# Nanobody design against a winged helix-turn-helix regulator

The target is a winged helix-turn-helix transcriptional regulator from an Actinomycetes bacterium.

Target sequence: MGDPSRLRILELLRGEGELAVGDLVARLGLAQPKVSNHLACLRWCGFVASRREQRAVYYRIPDKRVVDMLGLAHALLEDNEEHVAACCRIEER

Starting nanobody, numbered sequentially along the chain: QVQLVESGGGLVQPGGSLRLSCVASGFTSDSYVDNWFRQAPGKEREFVAGVSSHYGNTYYADSVKGRFTVSRDDAKNTVYLQMNSLKPEDTGVYYCKRYDYDSGEPLWGQGTQVTVSS

All structures and binding outcomes here are a model's in silico predictions, not measurements.

1. S31K with Y55G ranks worse than the starting design, which remains the template. The binder's Tyr55, in CDR2, lies against the target's helical Gly71, Leu72 and Ala75, while Ser31 in CDR1 only grazes target Lys64. The variant cannot be placed reliably, so its contacts are unknown. Stripping the ring from that nonpolar patch is a plausible cost, though the new lysine may also contribute.

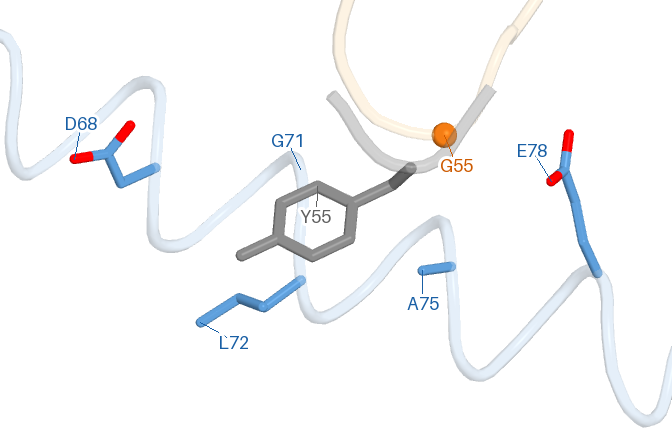
Y55G beside target Gly71, Leu72 and Ala75, with the old side chain gray, the new one orange and target residues blue. The close-ups each come from a single predicted structure, whose polar contacts are dashed; some don't hold up in repeat predictions, and the text doesn't count them.

2. Y59D plus D102W is predicted to impair binding. In the template, CDR2's Tyr59 hydrogen-bonds to target Arg14 and rests against Arg14 and Gly15, and CDR3's Asp102 forms a salt bridge with target Lys64. No dependable complex emerges, perhaps because an aromatic surface and a charge pair go at once.

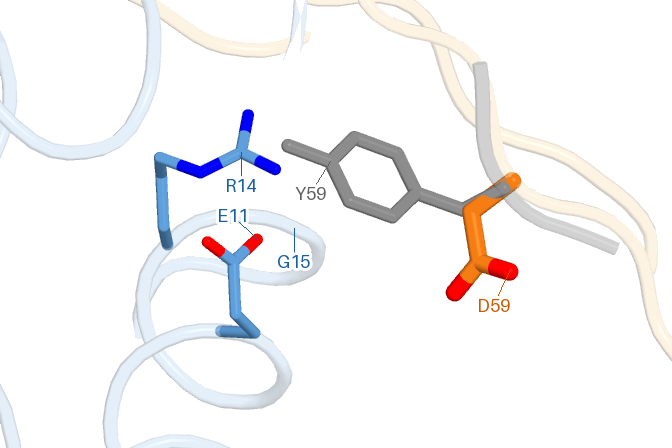
Y59D with target Glu11, Arg14 and Gly15.

3. The calculation disfavors Y59W with Y99D. The binder's Tyr99, in CDR3, covers target Gly17 and Glu18 and hydrogen-bonds to Arg60. The new geometry is uncertain, but aspartate would offer less surface and bring a negative charge near Glu18. The effect of the larger ring at 59 cannot be separated from that.

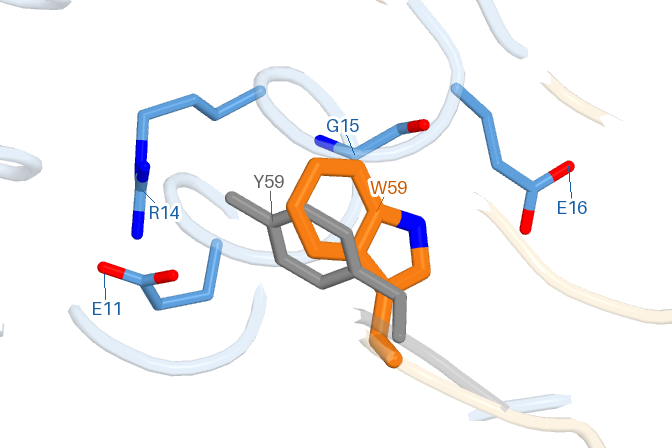
Y59W laid onto the template's pose, near target Arg14, Gly15 and Glu16.

4. Y55H, Y99M and S103G together underperform in silico. Ser103 in CDR3 has only marginal contact with target Arg60, so the two tyrosines look like the larger losses. Histidine is smaller and more polar, and methionine has neither a flat ring nor a hydroxyl. Without a trustworthy pose, this remains an inference.

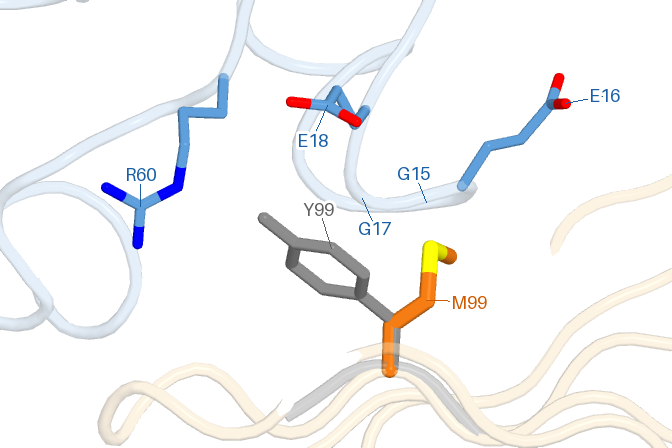
Y99M overlaid on the template's pose, with target Gly17, Glu18 and Arg60.

5. The Y55V, Y101V variant is expected to be a weaker binder. The template's Tyr101, in CDR3, lies against target Arg14 and Val67, hydrogen-bonds to the Arg14 backbone, and uses its own backbone to bond with Arg60. The variant's placement is unresolved. Valine is hydrophobic, but may be too short to stand in for these rings.

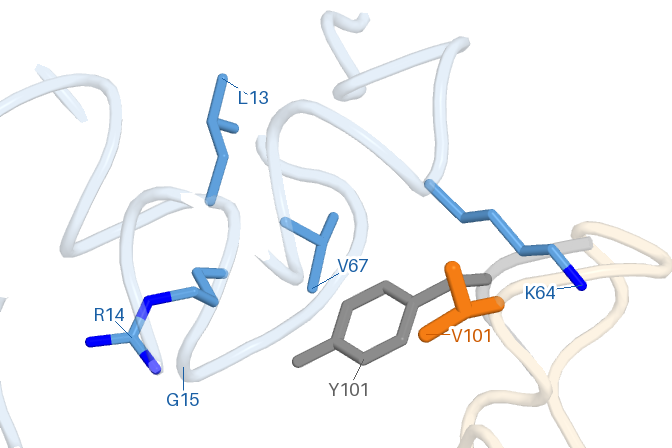
Y101V superimposed on the template's pose, near target Arg14 and Val67.

6. Combining Y101A, D102Y and S103R ranks worse. These CDR3 changes remove the ring that meets target Arg14 and Val67, delete the acid paired with Lys64, and add a positive charge near Arg60. Any of them could hurt, and the model offers no firm arrangement to tell them apart.

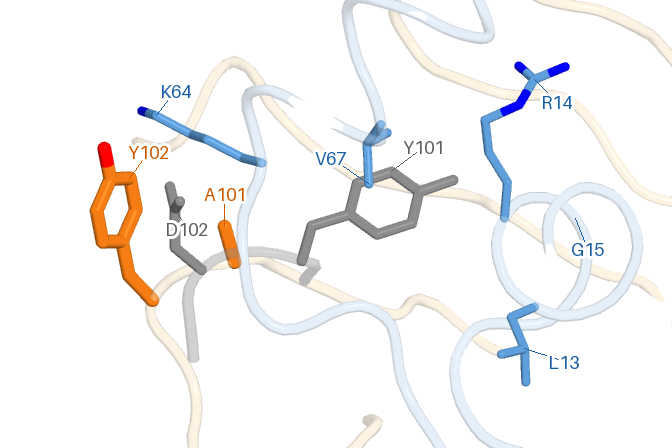
Y101A and D102Y laid onto the template's pose, with target Arg14, Lys64 and Val67.

7. Y59F with Y99R is disfavored by the calculation. Phenylalanine keeps the ring at binder position 59 but lacks the hydroxyl that bonds to target Arg14. Arginine is the more drastic change, replacing an aromatic face with a positive charge near target Arg60. Repulsion is possible, although the new contacts cannot be assigned.

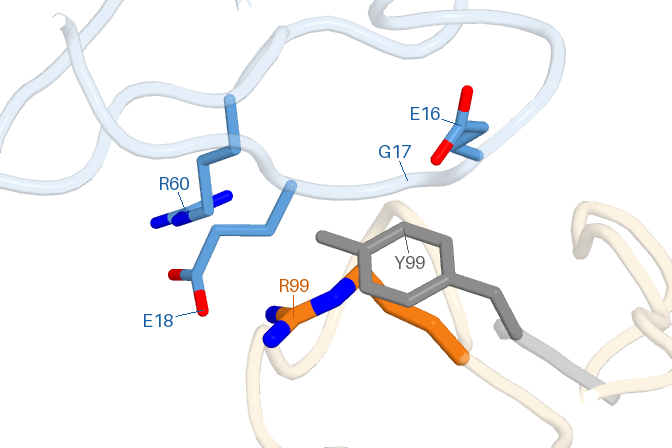
Y99R among target Glu16, Gly17, Glu18 and Arg60.

8. S31Q and Y55H are predicted to impair binding. The nanobody again has no well-defined position on the target. Histidine at 55 has now appeared in two disfavored combinations, suggesting that it suits target Gly71, Leu72 and Ala75 less well than tyrosine, though neither step tests it alone.

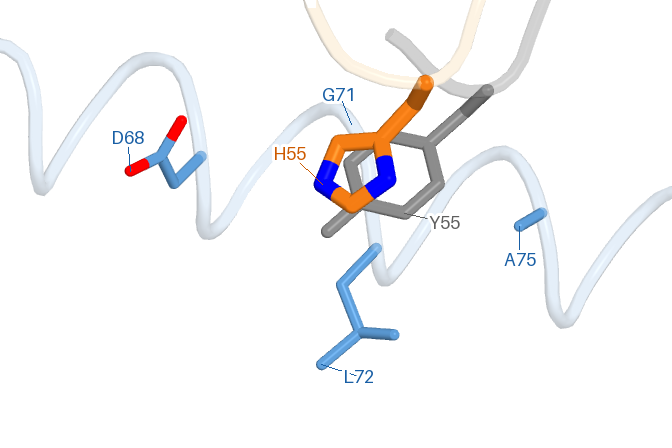
Y55H next to target Asp68, Gly71, Leu72 and Ala75.

9. With V33I, Y59L and D102S, the design underperforms in silico. The binder's Val33, in CDR1, sits against target Gly15, as does Tyr59. An extra carbon at 33 might crowd that close approach, leucine lacks tyrosine's flat face, and serine cannot form the salt bridge to target Lys64. The modelled complex is too uncertain to say which matters.

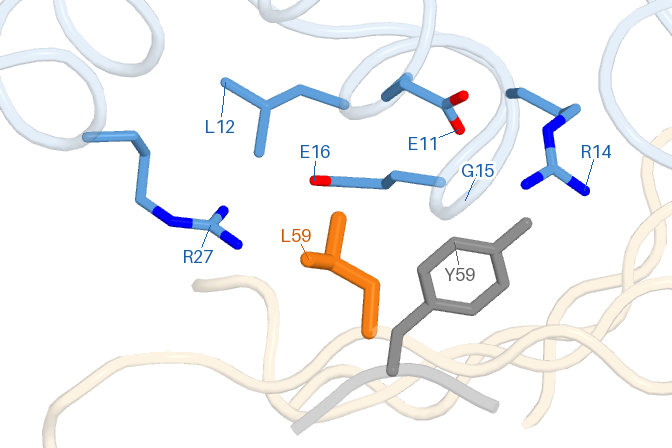
Y59L with target Arg14, Gly15, Glu16 and Arg27.

10. N57D plus Y101H ranks worse, leaving the starting design as the template. Asn57 in CDR2 touches and hydrogen-bonds to target Arg14, so an acid there is chemically reasonable. Histidine at 101 may provide a poorer surface for target Arg14 and Val67. No reliable pose is available to check either idea.

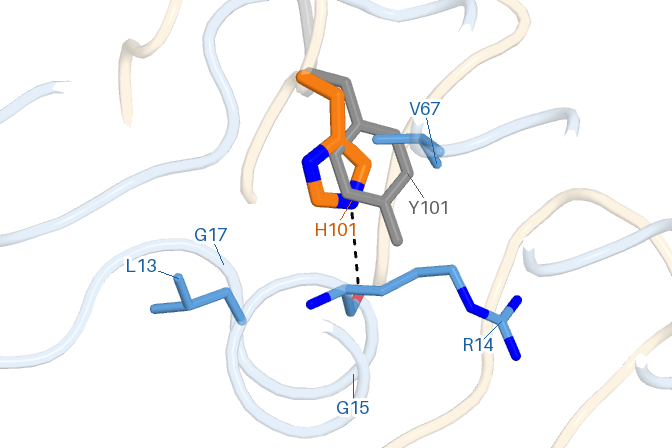
Y101H near target Leu13, Arg14, Gly17 and Val67.

11. Y55F, Y59F and Y99W together are predicted to improve binding, and this variant becomes the template. Phe55 meets target Asp68, Gly71 and Leu72, where tyrosine met Gly71, Leu72 and Ala75. Phe59 stays against target Arg14 and Gly15 without the hydrogen bond. Trp99 still covers target Gly17 and Glu18 and trades a hydrogen bond to Arg60 for packing against it. The binder's Tyr101 also loses its backbone bond to Arg60. Aromatic coverage appears to count for more than these polar links, although no single change can take the credit.

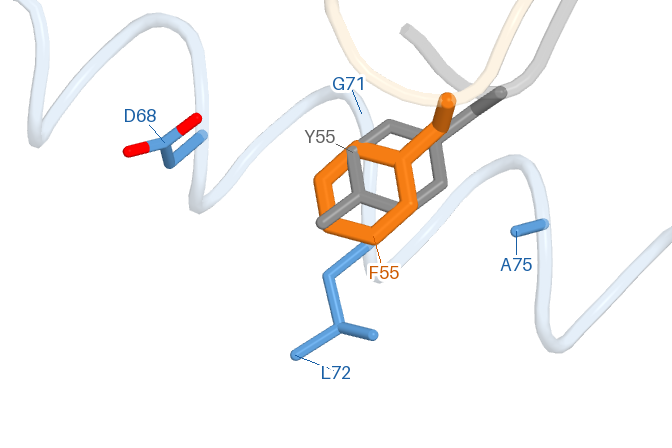
Y55F alongside target Asp68, Gly71, Leu72 and Ala75.

12. N57E with Y101V ranks far worse than the new template. Both original binder residues touch and hydrogen-bond to target Arg14, and the variant cannot be positioned with confidence. Glutamate could in principle pair with the arginine, but its length may fit poorly, and valine again removes the ring next to target Val67.

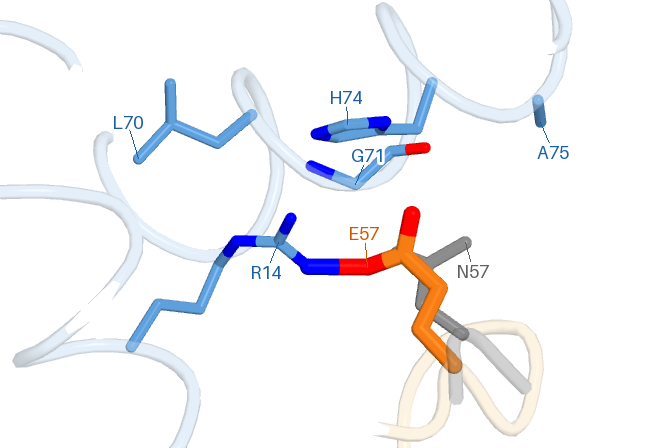
N57E with target Arg14, Gly71 and His74.

13. A much weaker binder is expected from V33P, F59S and Y101N. All three binder positions contact the target's Arg14 and Gly15 segment. Two rings become small polar groups, and proline may distort the backbone at CDR1. Losing so much of that surface could explain why no convincing complex is found.

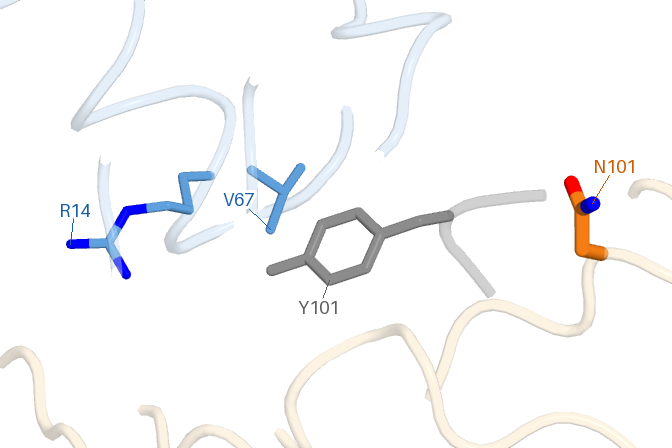
Y101N placed on the template's pose, beside target Arg14 and Val67.

14. W99Y with Y101F outperforms the template in silico, and both changes carry forward. The restored Tyr99 touches target Gly17 and Glu18 but gives up tryptophan's contact with Arg60. Phe101 remains against target Arg14 and Val67 while losing the hydrogen bond to the Arg14 backbone. These contacts alone do not explain the gain, though a plain nonpolar ring may sit more comfortably at 101.

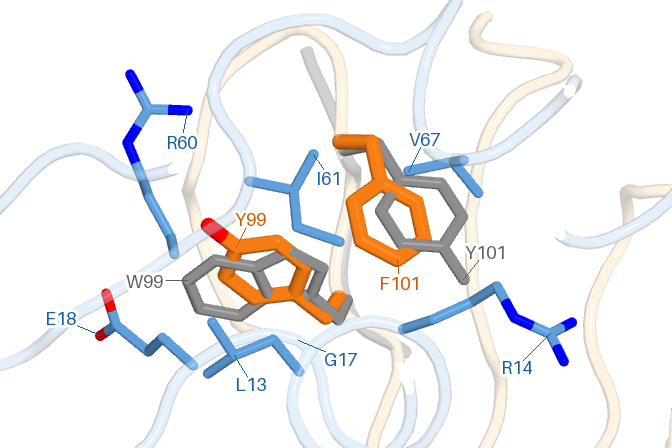
Y101F and W99Y with target Arg14, Gly17, Glu18, Arg60 and Val67.

15. The calculation strongly disfavors N57R, F101Y and G104A together. Arginine at binder position 57 would face target Arg14, replacing a hydrogen bond with likely repulsion. The hydroxyl also returns at 101, and alanine may restrict CDR3 where Gly104 just brushes target Arg60. The resulting pose is unreliable, so the cause stays open.

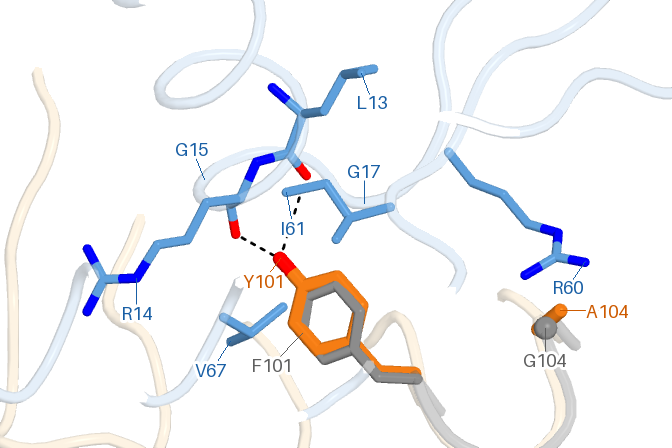
F101Y and G104A near target Arg14, Arg60, Ile61 and Val67.

16. S31T, H54K and D102S are favored by the calculation and enter the template. Thr31 rests against target Lys64 and Val67, where serine hardly reached Lys64. In CDR2, His54 touched target Val67 and Asp68 and hydrogen-bonded to the latter; Lys54 leaves Val67 and forms a salt bridge with Asp68, which the binder's Phe55 no longer touches. Ser102 gives up the salt bridge to target Lys64, but the binder's Asp30 takes it over. That handover may be why serine is tolerated here, despite being part of the disfavored step 9.

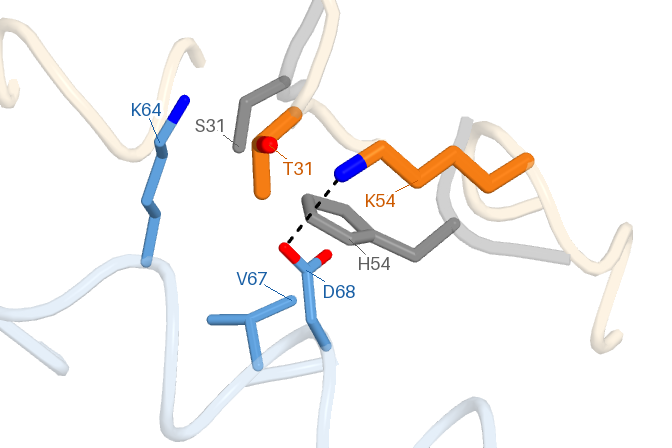
H54K and S31T with target Lys64, Val67 and Asp68.

17. The N57D, Y99W variant is expected to be a stronger binder and becomes the template. Asp57 turns the hydrogen bond with target Arg14 into a salt bridge and adds contact with His74. Trp99 again reaches target Arg60 as well as Gly17 and Glu18. Either change could help. N57D was also in step 10, which suggests that Y101H or the earlier template was the problem there.

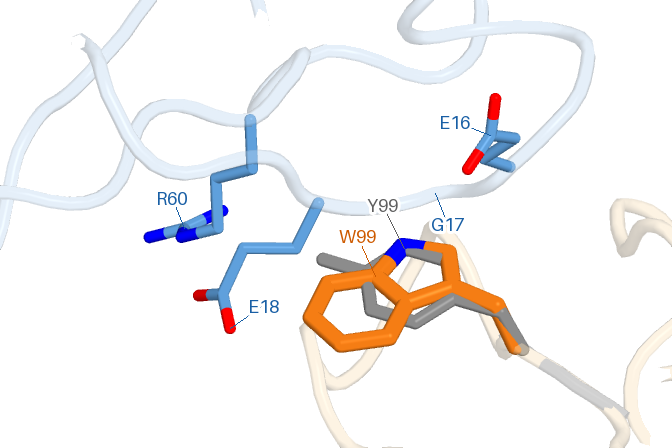
Y99W beside target Glu16, Gly17, Glu18 and Arg60.

18. T31N, V33L and F55Q are predicted to impair binding severely. Asparagine lacks the methyl group that Thr31 can offer target Val67, leucine adds bulk near Gly15, and glutamine puts a polar amide where Phe55 covers target Gly71, Leu72 and Ala75. No credible placement results, as with every other nonaromatic residue tried at 55.

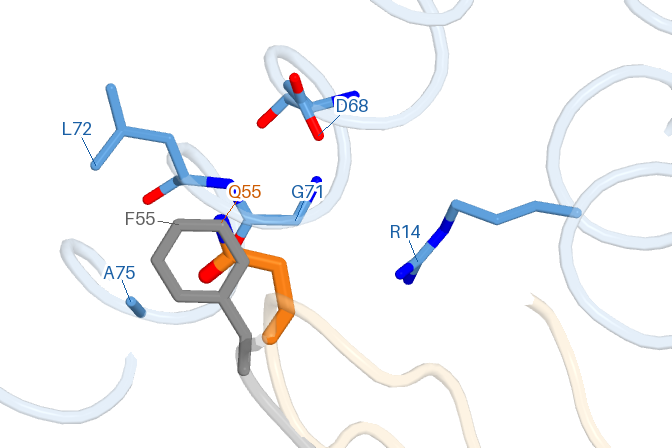
F55Q laid onto the template's pose, with target Gly71, Leu72 and Ala75.

19. F55W, F59Y and F101W rank worse together, so the template is kept. Trp55 touches the same target residues as Phe55. Tyr59 regains the hydrogen bond to target Arg14 and stays on Gly15, but no longer lies against the arginine. Trp101 adds target Leu13 to the Arg14, Gly17, Ile61 and Val67 already reached by Phe101. The contacts do not clearly explain the decline; the lost packing at 59 or a poorer fit of the larger rings may contribute.

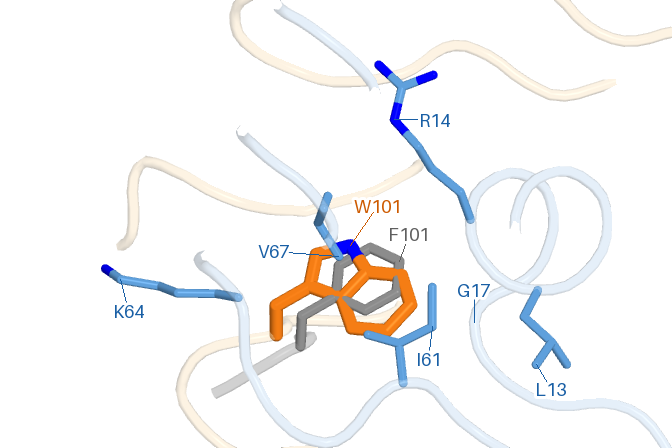
F101W among target Leu13, Arg14, Gly17, Ile61 and Val67.

The best design overall comes from step 17 and carries S31T, H54K, Y55F, N57D, Y59F, Y99W, Y101F and D102S. It ranks far better than the start, and its predicted interface is moderately confident.

Final sequence: QVQLVESGGGLVQPGGSLRLSCVASGFTSDTYVDNWFRQAPGKEREFVAGVSSKFGDTFYADSVKGRFTVSRDDAKNTVYLQMNSLKPEDTGVYYCKRWDFSSGEPLWGQGTQVTVSS

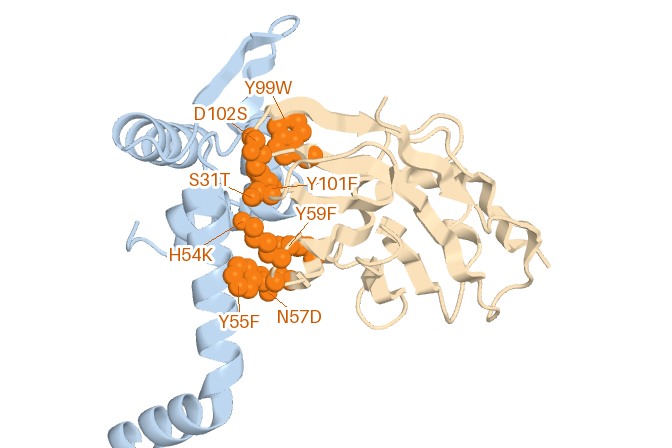
The final complex, with the target pale blue, the binder pale orange and side chains that differ from the start as orange spheres.

Against this target, the predictions favor an interface built on aromatic residues. The binder's Phe55 covers the helical patch of Gly71, Leu72 and Ala75, and Phe59 lies on target Arg14 and Gly15. Phe101 meets target Arg14, Gly17, Ile61 and Val67, while Trp99 spans target Gly17, Glu18 and Arg60. Tyrosine also appears workable at 99.

Around those rings, the favored design pairs charges: binder Asp57 with target Arg14, Lys54 with target Asp68, and Asp30 with target Lys64, although Lys54 also sits close to that like-charged lysine. Thr31 supplies a compact contact with target Lys64 and Val67. The binder retains Val33 and Asn35 at target Gly15, and framework Phe47 and CDR3 Lys97 at Glu16, with Asn35 and Lys97 bonding to the backbone. Of these four, only Val33 was varied, always in disfavored combinations.

The predictions argue against small, aliphatic or strongly polar replacements for the four rings, against arginine at 57 or 99 opposite the target's own arginines, and against assuming that a bigger ring or another hydrogen bond will help. Since every step combines changes, these preferences are better supported as a set than one residue at a time.